Student: The target is a YigZ family protein from Mycoplasma, possibly just one domain of it. The binder is a nanobody of 126 residues.
Target sequence: MFELIIKKSTFIAFAYEVTSKSQVSEINQELWKLHPKAKHICYAYLIFENGRLEEKGDDNSEPKGSAGIPLLNLLKIQKRQNIAVFVIRYFGGILLGKNKLPGAYIKTASGALKILDNKL
Starting nanobody: QVQLQESGGGLVQAGGSLRLSCAASGGVSSIKNMAWFRQAPGKAREFAAGILILLGQTDYEDSVKGRFTISRDNAKNTMYLQMNSLKPEDTAVYYCAATTEFLLDQKLGRDNYQYWGKGTQVTVSS

Computed backbone of the complex, before any changes:
Amino acid sequence: MFELIIKKSTFIAFAYEVTSKSQVSEINQELWKLHPKAKHICYAYLIFENGRLEEKGDDNSEPKGSAGIPLLNLLKIQKRQNIAVFVIRYFGGILLGKNKLPGAYIKTASGALKILDNKL
Amino acid sequence: QVQLQESGGGLVQAGGSLRLSCAASGGVSSIKNMAWFRQAPGKAREFAAGILILLGQTDYEDSVKGRFTISRDNAKNTMYLQMNSLKPEDTAVYYCAATTEFLLDQKLGRDNYQYWGKGTQVTVSS
């Protein structure tokens, strides 16, 4: 995992190799069990499943387009395949502003993707 | 309740190979993470290799990375540890471990594991 603290908010990212949407759903459920007090759990994936490319960016309750879509674009720019990335946020009392949120999510997710690359 | 049984330990010369097996039974569908731990004489039981069942994602202690390979056969509910290029310092009792908890990191210590086998001795002679 990779952790980043920005304006007292804590961002924690995880990256996984995945082969199905059901795996992503199960990971999401497990992350909410482990972090029930998280403000947000946002994610994105690119999965080649059953001969089709499946993709998603999920903002959870963050402002629309501020987390999930940036994460999905990160995966696309890096040409990832069969990868899901999750970012958990604990709000720290200082607002980042919606223009700064995508950067925080991307930076934290990039760290988790580097950790995954070192394992492969 | 989950029961684990190791096999495949023994005596081998340095540079040799062994394959350990861990058969799981009882409640196996609830297992989310499995690992191999090892305990050298006079030392603590330490992580060697781990696997997240859902994804097949693995991790290794640094001194065994590249030499050891953890894998799992889901149909047989059996985990394996292929140990190549064995060294005298690999001499230890090897334990199979399992938990029903989802672990965020596969490289976590023994306190994260609920079920344990009795261990199998691996001895590497010089």
What does the binding site look like?

Tutor: It mixes greasy and charged patches. Target helices supply Gln23, Glu26, Ile27, Glu30, Leu31 and Leu34, and, near the chain's end, Leu116, Asn118 and Lys119. A strand adds Phe14 to Glu17, with Met1 and Val18 in loops. In the starting model, the binder's Lys32 (CDR1) pairs with target Glu30, and Asp59 (CDR2) with target Lys119. Leu54 and Leu55 (CDR2) and Phe102 and Leu104 (CDR3) cover greasier ground. Numbers simply count along each chain, not by an antibody scheme. Everything here, structures and outcomes alike, is a prediction model's opinion of the interface; no laboratory has measured it.

Student: The first round makes two CDR2 mutations, p.Leu55Tyr and p.Gln57Tyr. What happens?

Tutor: Predicted affinity decreases by a large margin, so the starting design remains the incumbent. Leu55 packs against target Tyr16, Gln23 and Ile27, while Gln57 lightly touches several residues, including Glu17 and Lys119. The model can place neither tyrosine with confidence. Two bulky rings may be too much for this surface, though the pair can't be separated.

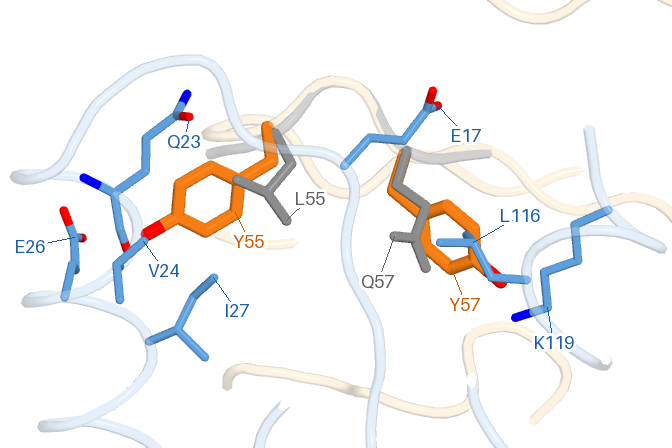
p.Leu55Tyr and p.Gln57Tyr laid onto the earlier pose, near target Gln23, Ile27 and Lys119; old side chains are gray, new ones orange and the target's residues blue. These views use one predicted model apiece and draw its polar contacts as dashes; the text counts only contacts that most of the models share.

Student: Next come two CDR3 mutations, p.Leu104Pro and p.Asn112Glu. How do they fare?

Tutor: Predicted affinity increases, and this version becomes the incumbent. Pro104 still rests on target Phe14 and Leu34, as Leu104 does, and its backbone now hydrogen-bonds to target Tyr16. Binder Gln57 also gains a hydrogen bond to the backbone of target Glu17. Residue 112 has no steady contact before or after. The added hydrogen bonds may account for the gain.

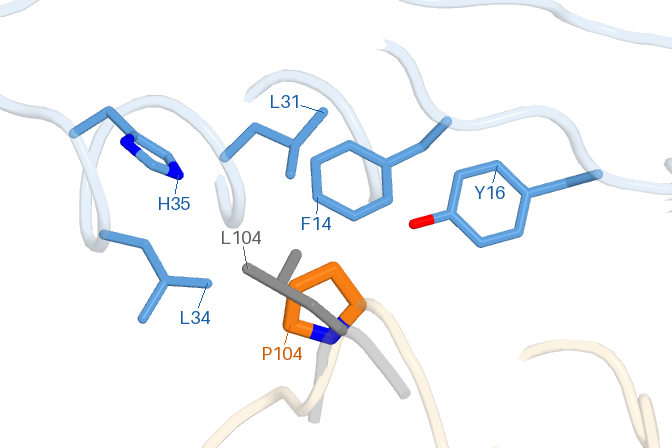
p.Leu104Pro beside target Phe14, Tyr16 and Leu34.

Student: Then p.Thr58Tyr in CDR2 goes in with p.Pro104Tyr in CDR3. What is the outcome?

Tutor: There is a large decrease in predicted affinity, and the incumbent stays. Thr58 only grazes target Lys119, whereas Pro104 holds Phe14, Leu34 and the Tyr16 hydrogen bond. Neither tyrosine gets a trustworthy position. Their size is a possible reason, but which one matters more is unknown.

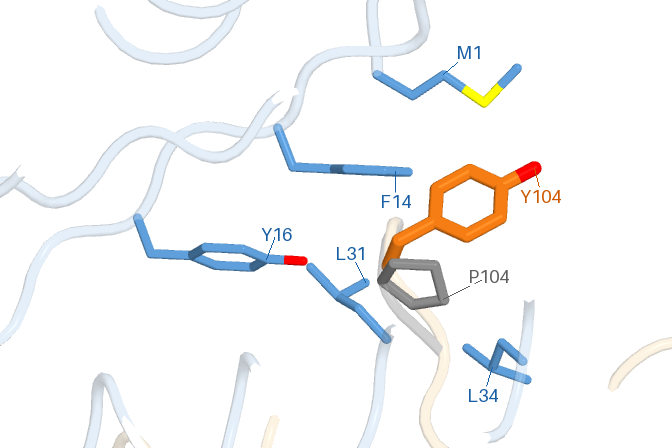
p.Pro104Tyr near target Met1, Phe14, Tyr16 and Leu34.

Student: What about p.Leu55Ile with p.Thr58Gly, both in CDR2?

Tutor: Predicted affinity increases, and the pair is carried forward. Ile55 keeps its packing on target Tyr16 and Gln23 but gives up Val18 and Ile27. Neighbouring Leu54 compensates: it packs on target Gln23 and Ile27, and its backbone hydrogen-bonds to Gln23. Gly58 still grazes Lys119. Trimmer side chains may let Leu54 settle in, though credit can't be divided.

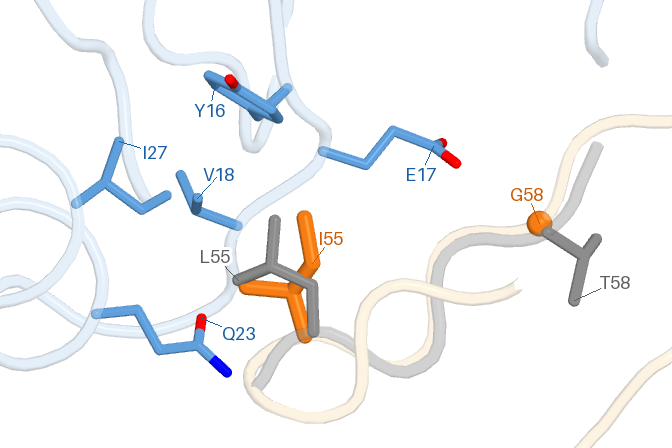
p.Leu55Ile and p.Thr58Gly near target Tyr16, Val18, Gln23 and Ile27.

Student: The following round pairs p.Asp59Val in CDR2 with p.Gln106Asn in CDR3. Does that help?

Tutor: No, predicted affinity decreases, and the incumbent is kept. Asp59 packs on target Lys119 and forms a salt bridge with it; Val59 only packs. Gln106 hydrogen-bonds to the same lysine, while Asn106 finds no steady partner. Leu54 also loses its packing on target Gln23, and Phe102 loses Ile27. Weaker polar pairing with Lys119 is a likely contributor.

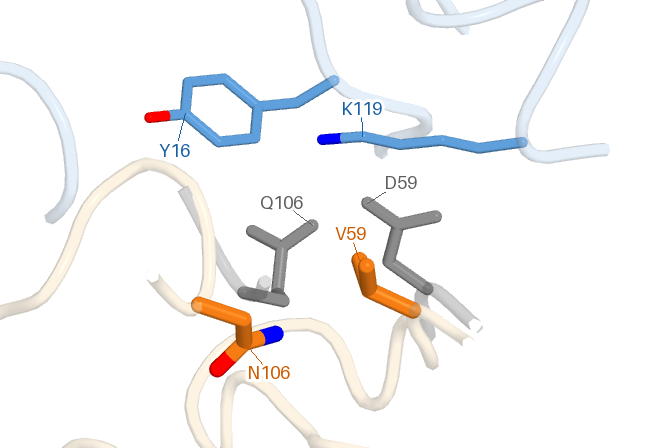
p.Asp59Val and p.Gln106Asn near target Tyr16 and Lys119.

Student: Now p.Lys32His in CDR1 is combined with p.Pro104Thr in CDR3. Where does that lead?

Tutor: To a large decrease in predicted affinity, so the mutations are dropped. Lys32 packs on target Glu30 and pairs with its charge, despite sitting close to the like-charged Lys33. Pro104 has its usual hold on Phe14, Leu34 and Tyr16. The model is sure of neither replacement's position. Histidine, mostly uncharged at neutral pH, may be a poorer partner for Glu30.

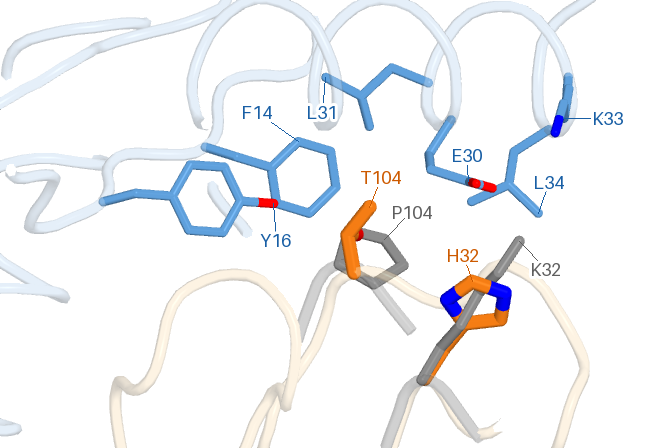
p.Lys32His and p.Pro104Thr laid onto the earlier pose, near target Phe14, Glu30 and Leu34.

Student: How does p.Asp59Asn in CDR2 do alongside p.Asp105Lys in CDR3?

Tutor: Predicted affinity decreases greatly, and the incumbent survives. Asp59 makes the salt bridge to target Lys119. The side chain of Asp105 hydrogen-bonds to the backbone of target Met1 and packs on Met1 and Phe14. Neither new residue is placed reliably. Asparagine has no charge to offer Lys119, and lysine reverses the charge at 105; either could hurt.

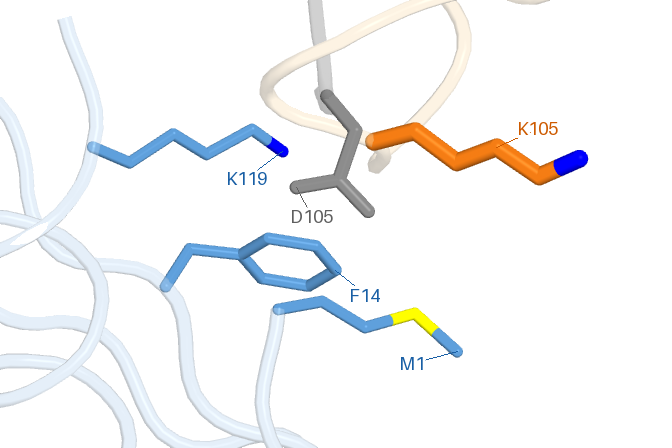
p.Asp105Lys near target Met1, Phe14 and Lys119.

Student: A gentler pair follows: p.Leu52Ile in CDR2 and p.Asp105Glu in CDR3. What do the predictions say?

Tutor: They show predicted affinity increasing, which makes this the new incumbent. Ile52 packs on target Tyr16 just as Leu52 does. Glu105 keeps the hydrogen bond to Met1's backbone and the packing on Met1, but loses Phe14; Phe102 loses target Leu31. The listed contacts, if anything, shrink, so they don't explain the gain.

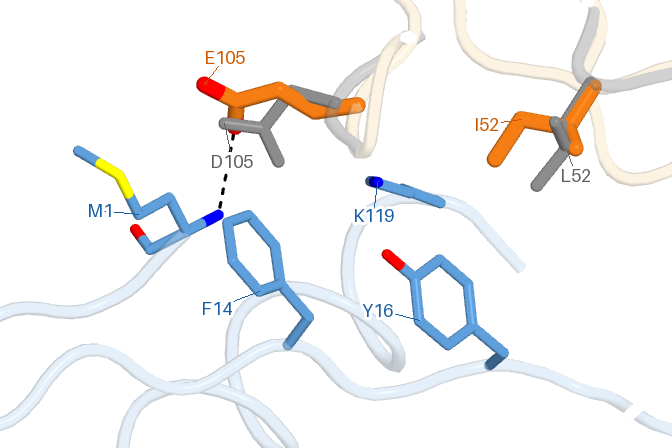
p.Leu52Ile and p.Asp105Glu near target Met1, Phe14 and Tyr16.

Student: Suppose Ile55 goes back to leucine, p.Ile55Leu, together with p.Pro104Phe. What then?

Tutor: Predicted affinity falls a long way, and the incumbent holds. Yet the contacts look richer. Leu55 adds target Ile27 to Tyr16 and Gln23. Phe104 keeps Phe14, Leu34 and the backbone hydrogen bond to Tyr16, and reaches Glu30 and Leu31 too. Only Leu54's packing on Ile27 disappears. These contacts don't account for so large a drop.

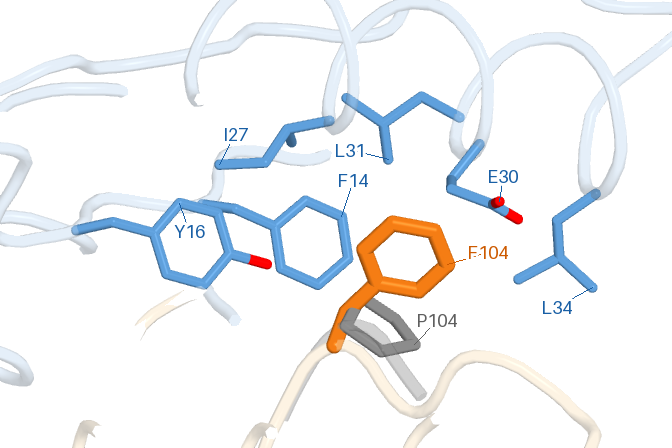
p.Pro104Phe near target Phe14, Tyr16, Leu31 and Leu34.

Student: Next, p.Asp59Thr joins p.Pro104Arg. What is the result?

Tutor: Again a large decrease in predicted affinity, and nothing is carried forward. Thr59 packs on target Lys119 without a salt bridge, and Gln106 loses its hydrogen bond to that lysine. Arg104 keeps Proline's contacts, adds Leu31 and hydrogen-bonds to target His35, while Phe102 gains Tyr16. The new contacts may not repay the lost polar links to Lys119.

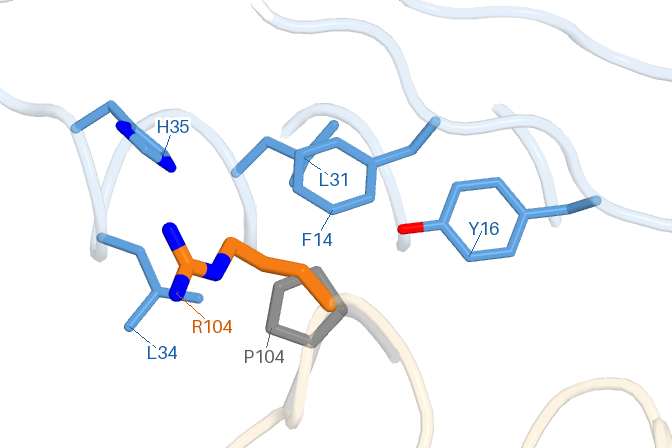
p.Pro104Arg near target Phe14, Tyr16, Leu34 and His35.

Student: What do p.Leu54Pro and p.Asp59Phe, both in CDR2, do?

Tutor: They bring predicted affinity down sharply, so the incumbent is unchanged. Pro54 retains the backbone hydrogen bond to target Gln23 and the packing on Glu26, but not the packing on Gln23 and Ile27. Ile55 picks up Ile27 instead. Phe59 packs on Lys119 without pairing with its charge, and Gln106's hydrogen bond there is lost. Less greasy cover from residue 54 and no charge at 59 may both count.

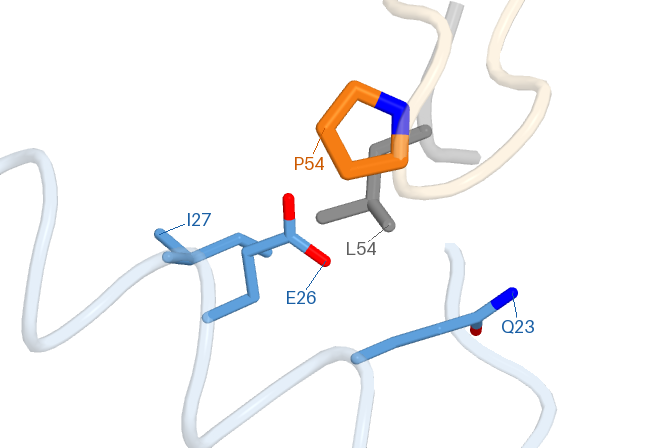
p.Leu54Pro near target Gln23, Glu26 and Ile27.

Student: Two CDR3 positions without steady target contacts are mutated next: p.Glu101Thr and p.Leu108Met. Does anything change?

Tutor: Yes, predicted affinity increases, and the pair enters the incumbent. Thr101 now grazes target Leu34, while Met108 still touches nothing steadily. Asp59 keeps packing on Lys119 but no longer shows its salt bridge. The contacts don't explain the improvement, and they warn against treating that salt bridge as decisive.

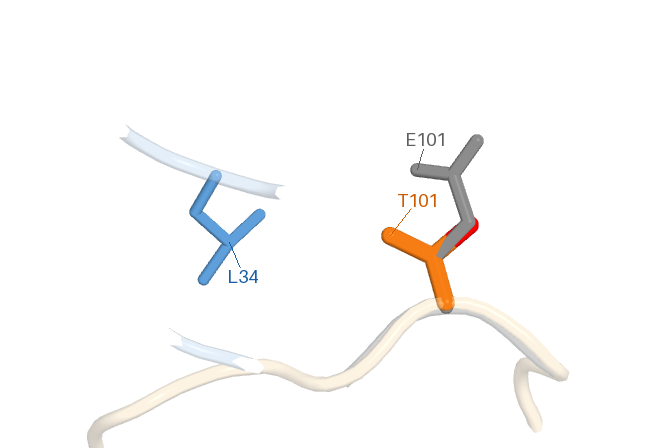
p.Glu101Thr near target Leu34.

Student: Then p.Asp59Leu is tried with p.Thr101Leu. How does it go?

Tutor: Predicted affinity decreases by a wide margin, leaving the incumbent in place. Leu59 still packs on target Lys119, but Leu101 loses the light touch on Leu34, and Glu105 lets go of Phe14. Lys32 gains packing on Glu30 and again nears Lys33, and Gln57 packs on Tyr16. Leucine's lack of charge opposite Lys119 may matter.

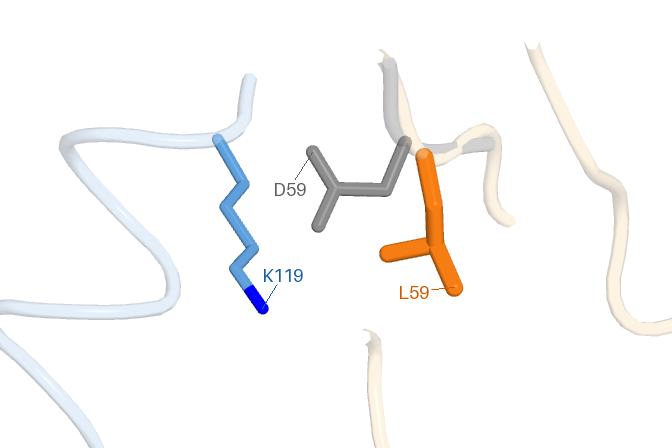
p.Asp59Leu near target Lys119.

Student: What follows from p.Ile52Trp in CDR2 plus p.Glu105Leu in CDR3?

Tutor: A large decrease in predicted affinity follows, and both are discarded. Trp52 still packs on target Tyr16. Leu105 keeps its packing on Met1 and Phe14 but loses the hydrogen bond to Met1's backbone, since leucine has no polar group to make it. That loss is a plausible cause, even though Asp59 regains its salt bridge with Lys119 and Phe102 gains Leu34.

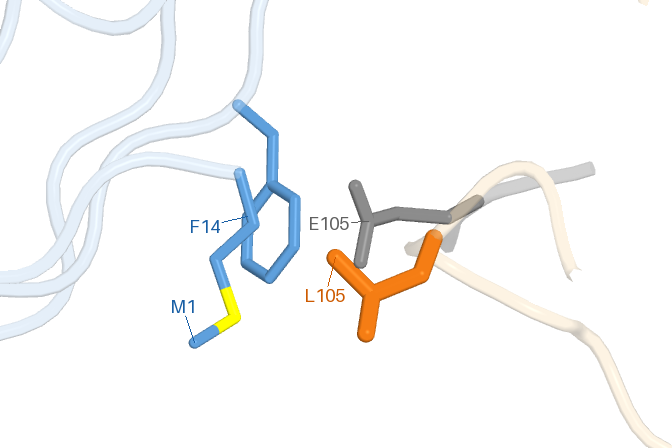
p.Glu105Leu near target Met1 and Phe14.

Student: Histidine returns at position 32, p.Lys32His, this time with p.Gly58Gln. Is the outcome any different?

Tutor: No, predicted affinity drops heavily here too, and the incumbent stands. His32 packs on target Glu30 but has lost the salt bridge, which probably costs something. Gln58 grazes Lys119 much as Gly58 does. Gains elsewhere, Gln57 to the backbone of Glu17 and Asp59 to Lys119, don't rescue it.

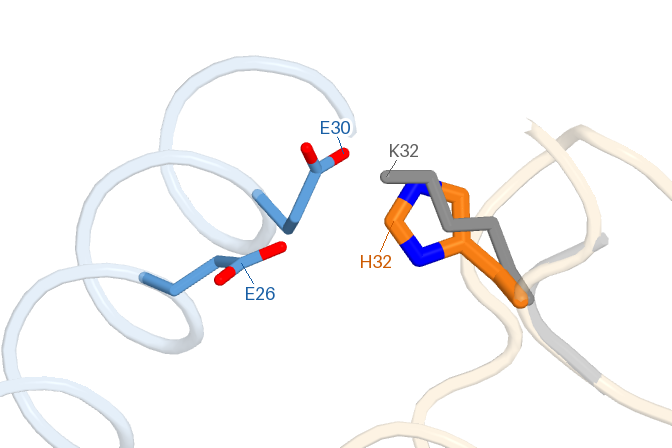
p.Lys32His near target Glu26 and Glu30.

Student: How about p.Leu54Glu with p.Glu105Asp?

Tutor: Predicted affinity decreases, though less severely than with histidine at 32, and the incumbent remains. Glu54 keeps the backbone hydrogen bond to target Gln23 and packs on Gln23 and Glu26, but drops Ile27, which Ile55 takes up. Asp105 holds Met1 and loses Phe14. Lys32 gains a salt bridge with Glu26 and packing on Glu30. Placing a negative charge beside target Glu26 is a likely drawback.

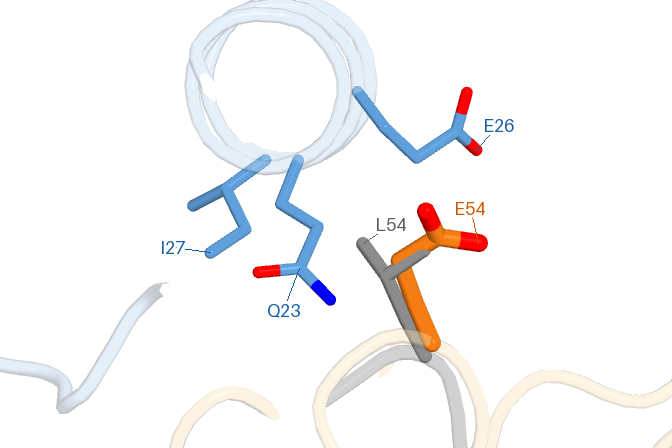
p.Leu54Glu near target Gln23, Glu26 and Ile27.

Student: Now p.Ile52Leu in CDR2 and p.Phe102Tyr in CDR3, two small changes. What happens?

Tutor: Predicted affinity decreases strongly, and the incumbent is retained. Ile52 packs on target Tyr16 and Phe102 on Glu30, but the model loses confidence in where both replacements sit. With no dependable contacts to compare, the cause stays open.

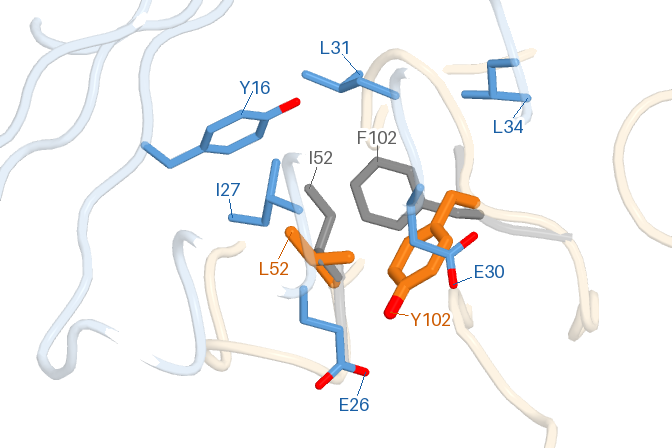
p.Ile52Leu and p.Phe102Tyr laid onto the earlier pose, near target Tyr16, Glu30 and Leu34.

Student: And p.Gln57Leu with p.Asp59Met, both in CDR2?

Tutor: Predicted affinity decreases by a large amount, so the incumbent is kept. Leu57 loses Gln57's scattered light contacts, and Met59 merely grazes target Lys119. Ile52 loses Tyr16, Leu54 loses its packing on Gln23, and Gln106 loses its hydrogen bond to Lys119. Swapping two polar side chains for greasy ones may suit this edge poorly.

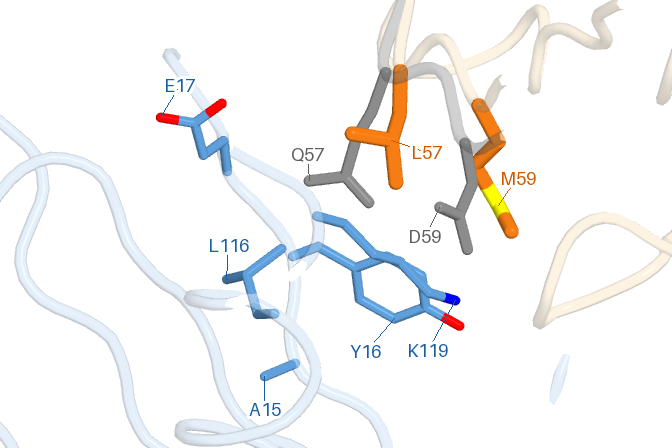
p.Gln57Leu and p.Asp59Met near target Tyr16, Glu17, Leu116 and Lys119.

Student: Which design is the overall best, then?

Tutor: It is the incumbent set by p.Glu101Thr and p.Leu108Met. It also carries p.Leu52Ile, p.Leu55Ile, p.Thr58Gly, p.Leu104Pro, p.Asp105Glu and p.Asn112Glu. Its predicted affinity is far above the starting design's, and the model is confident of the interface.
Final nanobody: QVQLQESGGGLVQAGGSLRLSCAASGGVSSIKNMAWFRQAPGKAREFAAGIIILIGQGDYEDSVKGRFTISRDNAKNTMYLQMNSLKPEDTAVYYCAATTTFLPEQKMGRDEYQYWGKGTQVTVSS

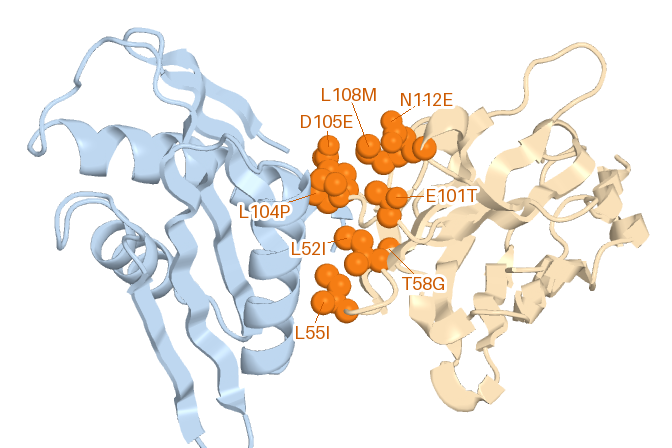
The whole final complex, with the target pale blue, the binder pale orange and the side chains that differ from the start shown as orange spheres.

Student: What does this target want from a binder?

Tutor: Every round changes two residues, so these are leanings the predictions favor, not proofs.

At 32, keep a positive charge facing target Glu30; histidine does badly in both its rounds. At 54, favor a greasy side chain over Gln23 and Ile27, and avoid proline or a negative charge near Glu26. At 52 and 55, isoleucine looks best beside Tyr16; leucine, tryptophan at 52 and tyrosine at 55 all appear in losing pairs. At 58, small glycine is favored over tyrosine or glutamine.

At 59, keep aspartate near Lys119. All six uncharged replacements come with a decrease, although the best model shows packing there without a salt bridge. Glutamine at 57 and 106 also seems worth keeping. At 104, proline suits Phe14, Leu34 and Tyr16, and extra contacts from larger residues don't pay off. At 105, glutamate is favored for reaching Met1's backbone; avoid lysine or leucine. Keep Phe102, with only one test behind that advice. Lys65, in the framework, hydrogen-bonds to the backbone of target Asn118, but no round tests it.

Above all, don't just count contacts: some losing designs here have more of them.